Engineer: An exposed phenylalanine sits on a loop in the site on our target, a cupin type-2 domain-containing protein. The binder is a 79-residue minibinder.

Target sequence: MIIRDYRFLPVTEEGAEDTEKVVLIGEEEGASNFIMRVFRIIPGGFTPYHKHNWEHEVYVLRGEGTVKIAGKSEPIKQRDAVFIPPNIKHQFINTGNEILEFICVVPARKP

Starting binder: GDEDDDDIMARLRREFARTGRVDFRPYIRRSPVLRRALQRAIRRYRRRYPPGDDDDDDDDALLFALALRAARRAALAAR

Analyst: That is target F46, which meets binder L62 and L66. Every structure and outcome here is a computed prediction, untested by experiment.

Engineer: The first mutant changes binder helix 3: R to G at position 44 and R to V at position 48. R44 grazes target E17, while R48 rests on target E14 and hydrogen-bonds to its backbone. Keep, cut, or indifferent?

Analyst: Keep; predicted binding improves, and this becomes the reference, the design we build on. Binder G44 has no steady contact, V48 still touches E14, and binder Y45 now reaches target F46. Shorter side chains may let the helix settle, though neither mutation is tested alone.

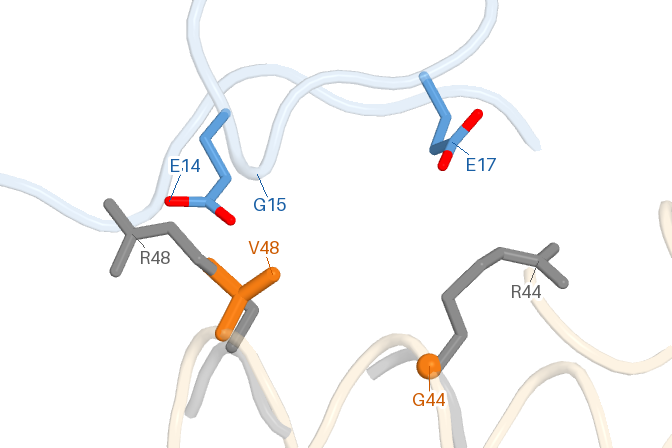
R to V at position 48 and R to G at position 44, old side chains gray and new orange, with target E14, G15 and E17 blue. Here and below, any dashes link polar atoms that lie close in one sampled model; the discussion ignores those that don't recur across predictions.

Engineer: Do F to L at position 64 and L to F at position 68 improve affinity? In helix 4, F64 lies against target T95, and L68 against target P43 and G44.

Analyst: No, predicted affinity drops. L64 keeps T95, but F68 keeps only P43. Binder R13 and D57 also lose hydrogen bonds to the target, suggesting that the swap shifts the wider fit.

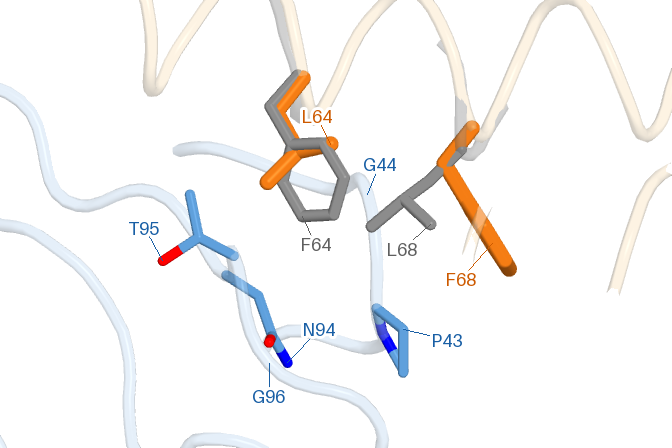
L to F at position 68 and F to L at position 64, with target P43, G44 and T95.

Engineer: Is a mutant with Y to D at position 45 and D to E at position 59 going to bind worse? Y45 touches target F46, and D59 in helix 4 forms a salt bridge with target K68.

Analyst: Yes, far worse in the prediction, with no reliable placement of the binder. Putting a charge where an aromatic ring meets F46 is a plausible cause.

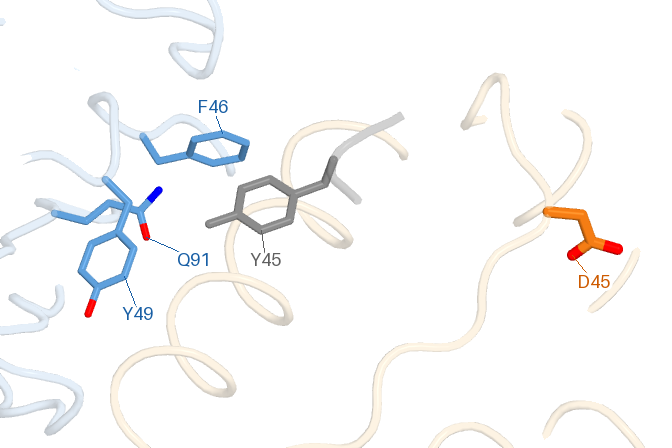
Y to D at position 45, overlaid on the reference pose, with target F46, Y49 and Q91.

Engineer: If I introduce R to E at position 14 and D to E at position 57, does binding go down? R14 in helix 1 has no lasting contact. Loop residue D57 hydrogen-bonds to target Y49, pairs with target K68 and touches target G71.

Analyst: No, predicted binding goes up, and both mutations enter the reference. E57 keeps those contacts and also lies against target Y49, while binder E14 stays uninvolved. Glutamate's extra methylene may supply the better fit.

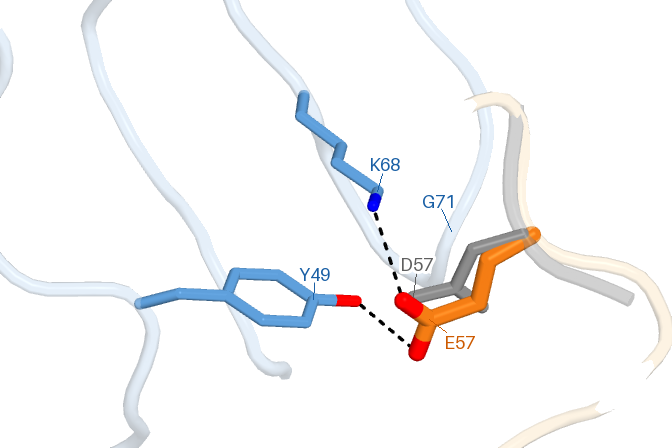
D to E at position 57, with target Y49, K68 and G71.

Engineer: Do Y to S at position 49 and D to W at position 59 give the target a stronger partner? Binder Y49, in a loop, touches target G15 and Y49 and hydrogen-bonds to the latter's backbone. D59 pairs with target K68.

Analyst: No, a far weaker one is predicted. S49 holds nothing steadily and W59 only brushes K68. Serine probably lacks the reach, and tryptophan lacks the charge.

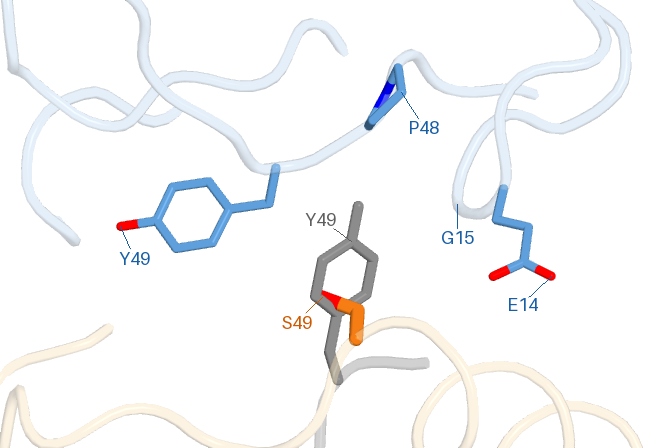
Y to S at position 49, with target G15, P48 and Y49.

Engineer: Give me a call on Y to F at position 49 and L to R at position 62. Binder Y49 bonds to the target backbone, and L62 in helix 4 covers target F46.

Analyst: Cut; modelled binding worsens sharply, and no dependable complex emerges. The missing hydroxyl, a charge in a hydrophobic patch, or both could be responsible.

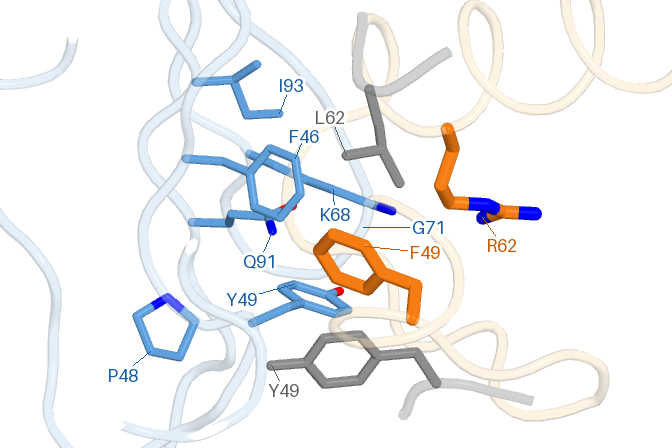
L to R at position 62 and Y to F at position 49, overlaid on the reference pose, with target F46, P48 and Y49.

Engineer: Does affinity improve with L to S at position 68 and R to F at position 72? L68 touches target P43 and G44. R72, also in helix 4, pairs with target D18 and hydrogen-bonds to the P43 backbone.

Analyst: No, expected affinity falls steeply. The binder's position is uncertain, but serine offers little hydrophobic surface and phenylalanine cannot make arginine's polar bonds, which may explain it.

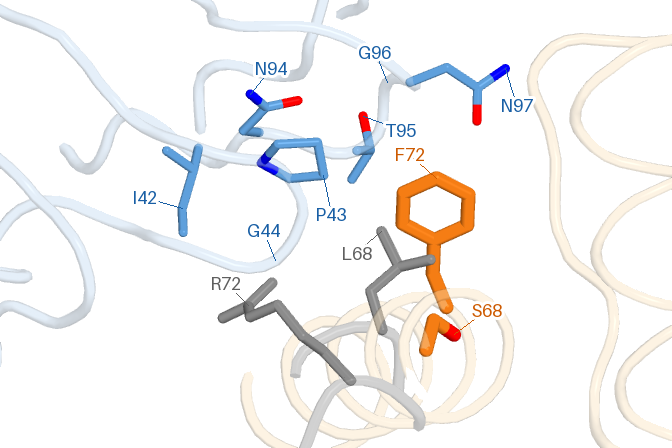
L to S at position 68 and R to F at position 72, overlaid on the reference pose, with target I42, P43 and G44.

Engineer: Will R to K at position 69 with R to V at position 72 bind worse? R69 in helix 4 bridges target E17 and D18 and touches target G44. R72 holds target D18 and P43.

Analyst: Yes, much worse, as computed. K69 retains only E17, V72 disengages, and binder R13 loses its backbone bond to target T95. Neither new residue pairs with D18, a likely cost.

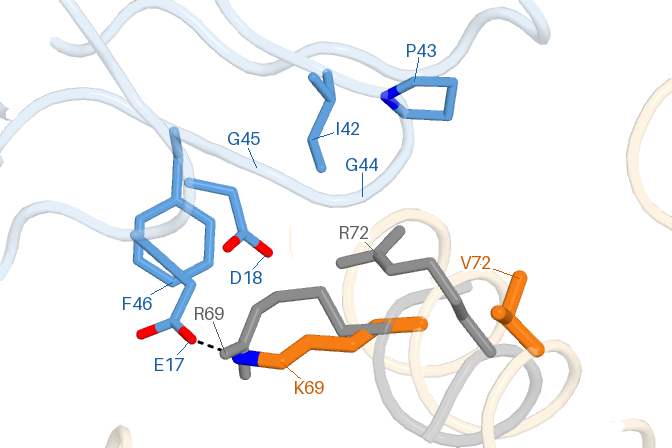
R to K at position 69 and R to V at position 72, with target E17, D18, P43 and G44.

Engineer: If I introduce I to F at position 42 and R to Y at position 72, does binding go down? Binder I42 in helix 3 has no stable target contact, while R72 engages target D18 and P43.

Analyst: Yes, predicted binding drops heavily, leaving no trustworthy arrangement to inspect. Tyrosine cannot replace the salt bridge, though the bulkier F42 might also disturb the binder's fold.

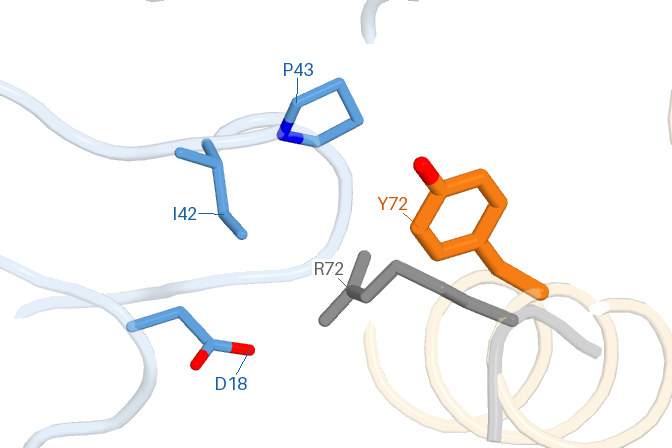
R to Y at position 72, with target D18, I42 and P43.

Engineer: Do Y to I at position 49 and L to F at position 66 make a stronger partner than the reference? Binder Y49 meets target G15 and Y49, and L66 in helix 4 meets target F46.

Analyst: No, a weaker one, by prediction. F66 still touches F46, but I49 finds no steady partner, so losing the tyrosine's ring and hydroxyl seems the likelier cause.

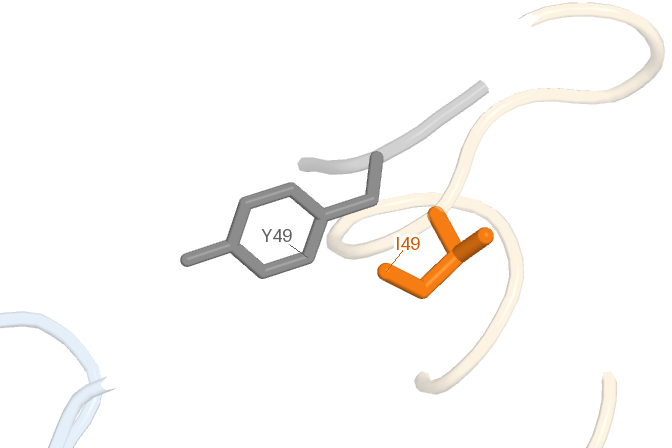
Y to I at position 49, with the reference binder overlaid on the mutant's pose.

Engineer: Keep, cut, or indifferent on G to R at position 44 and A to L at position 74, in helix 4? Neither binder residue has a steady target contact.

Analyst: Keep; computed binding improves, making this the reference. The restored R44 now forms a salt bridge with target E17, which it only grazes in the starting design. That may be the gain, although L74, with no steady target contact, could help indirectly.

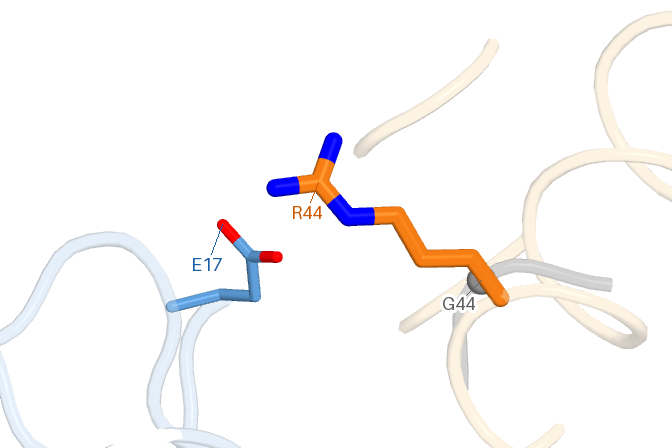
G to R at position 44, with target E17.

Engineer: Tell me whether D to G at position 2 and F to Y at position 64 improve affinity. D2 in helix 1 is outside the interface, and F64 rests on target T95.

Analyst: No, modelled affinity drops. G2 stays uninvolved and Y64 keeps T95, but binder R13 loses its backbone bonds to target T95 and G96 and its contact with target N97. The added hydroxyl may unsettle that arginine.

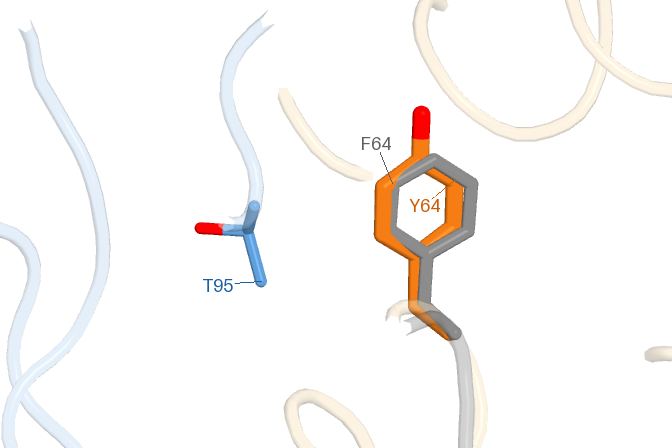
F to Y at position 64, with target T95.

Engineer: Is R to K at both positions 44 and 72 going to bind worse? Binder R44 pairs with target E17, and R72 engages target D18, I42 and P43.

Analyst: Yes, it is predicted to be far worse. K44 preserves its salt bridge, while K72 keeps only the P43 backbone bond. Charge alone seems insufficient at 72, where arginine's broad guanidinium group can reach both D18 and P43.

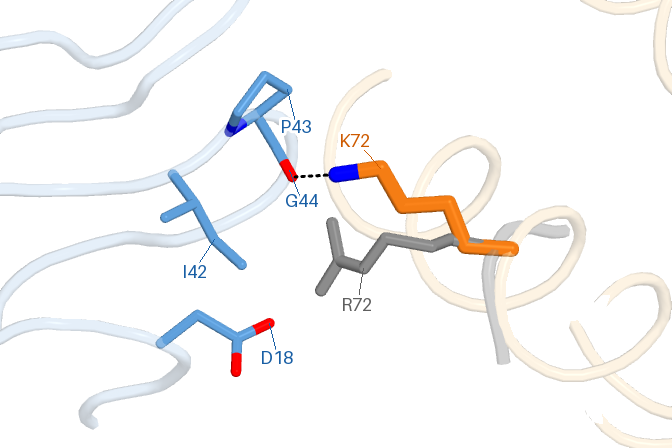
R to K at position 72, with target D18, I42 and P43.

Engineer: With E to F at position 57 and F to R at position 64, does binding go down? E57 holds target Y49 and K68, and F64 touches target T95.

Analyst: Yes, expected binding drops a long way. F57 loses both partners, R64 scarcely reaches T95, and binder R13 loses its backbone bonds, although binder R21 picks up target N97. Each site probably receives unsuitable chemistry: a ring for an acid, and a charge for a ring.

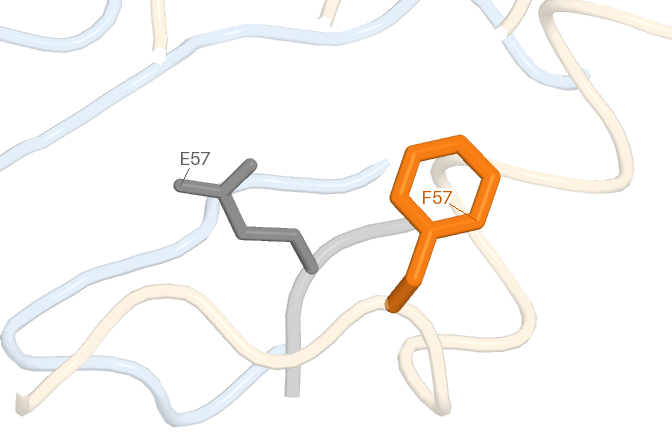
E to F at position 57, with the reference binder overlaid on the mutant's pose.

Engineer: Do R to Y at position 13 and F to N at position 64 give a stronger partner? R13 in helix 1 bonds to the backbone of target T95 and G96 and touches target N97. F64 covers T95.

Analyst: No, a much weaker one is expected. Neither new residue holds the target. Binder F16 gains target G96 and N97, and binder D59 gains target S73, but binder D58 loses target G71 and S73. The binder seems to shift without its usual grip on the T95 loop.

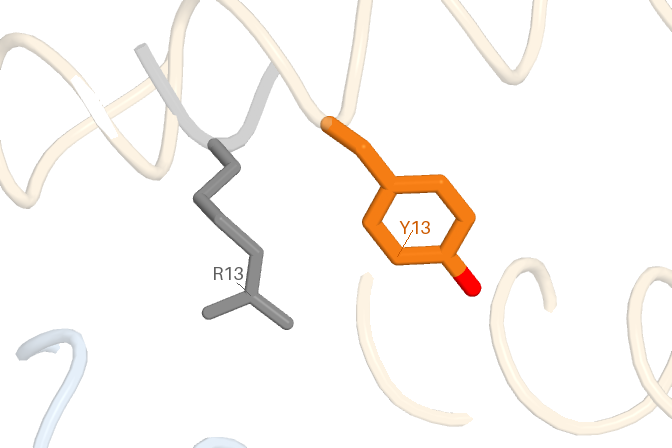
R to Y at position 13, with the reference binder overlaid on the mutant's pose.

Engineer: What is the call on R to Y at position 69 and R to L at position 72? R69 forms salt bridges with target E17 and D18, and R72 with D18.

Analyst: Cut; predicted binding worsens greatly, with no credible docked structure. Removing both positive charges from this acidic patch is the probable reason.

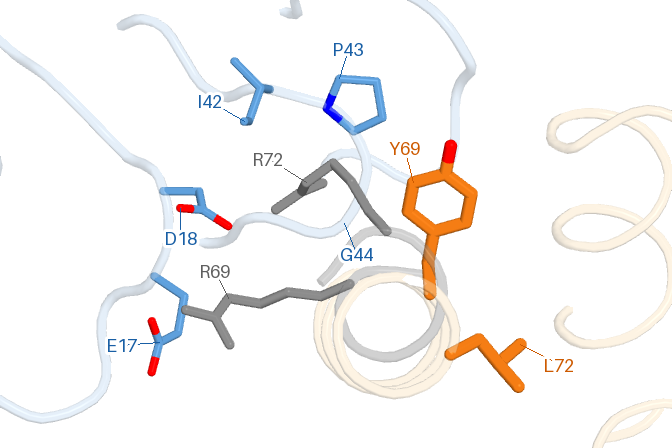
R to Y at position 69 and R to L at position 72, overlaid on the reference pose, with target E17, D18 and P43.

Engineer: Do Y to N at position 49 and D to A at position 59 improve affinity? Binder Y49 contacts target G15, P48 and Y49, and D59 pairs with target K68.

Analyst: No, computed affinity drops sharply. N49 only skims target G15 and Y49, and A59 loses the salt bridge. Both losses may contribute.

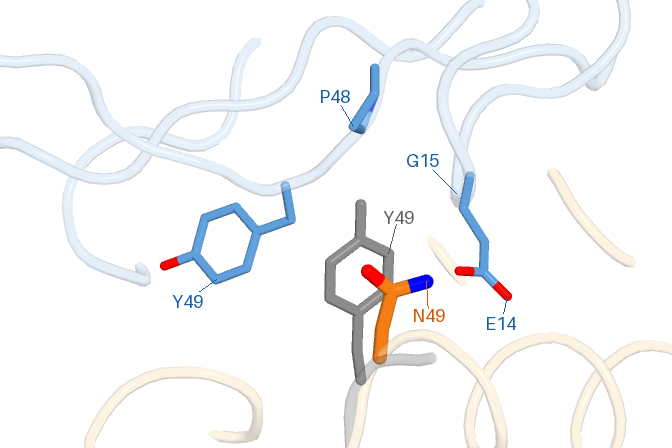
Y to N at position 49, with target G15, P48 and Y49.

Engineer: Which design is best overall?

Analyst: The current reference, predicted to bind far better than the start. It carries R to E at position 14, R to V at position 48, D to E at position 57 and A to L at position 74, with position 44 back to arginine.

Final binder: GDEDDDDIMARLREEFARTGRVDFRPYIRRSPVLRRALQRAIRRYRRVYPPGDDDDEDDDALLFALALRAARRLALAAR

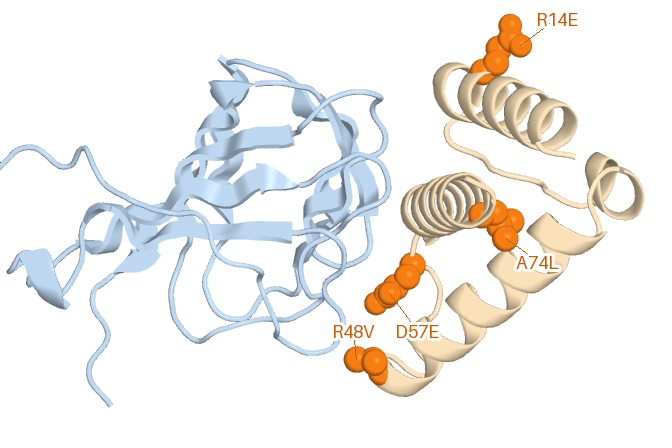
The whole final complex, target pale blue and binder pale orange, with side chains that differ from the start as orange spheres.

Engineer: What does this target want from a binder?

Analyst: The predictions favor arginines at binder positions 69 and 72, with a positive charge at 44, facing target E17 and D18. They favor acids at 57 and 59 facing target K68, with glutamate preferred at 57. Binder Y45, L62 and L66 give target F46 a hydrophobic cover, and L68 does the same for target P43 and G44. Binder Y49 supplies both a ring and a hydrogen bond to the target backbone, while binder R13 and F64 hold the target's T95 loop.

The mutations come in pairs, so each individual preference is an inference. On that basis, the predictions argue against replacing binder R72, even with lysine, replacing binder Y49 or F64, even with another aromatic, removing the acids near target K68, or placing charges against target F46.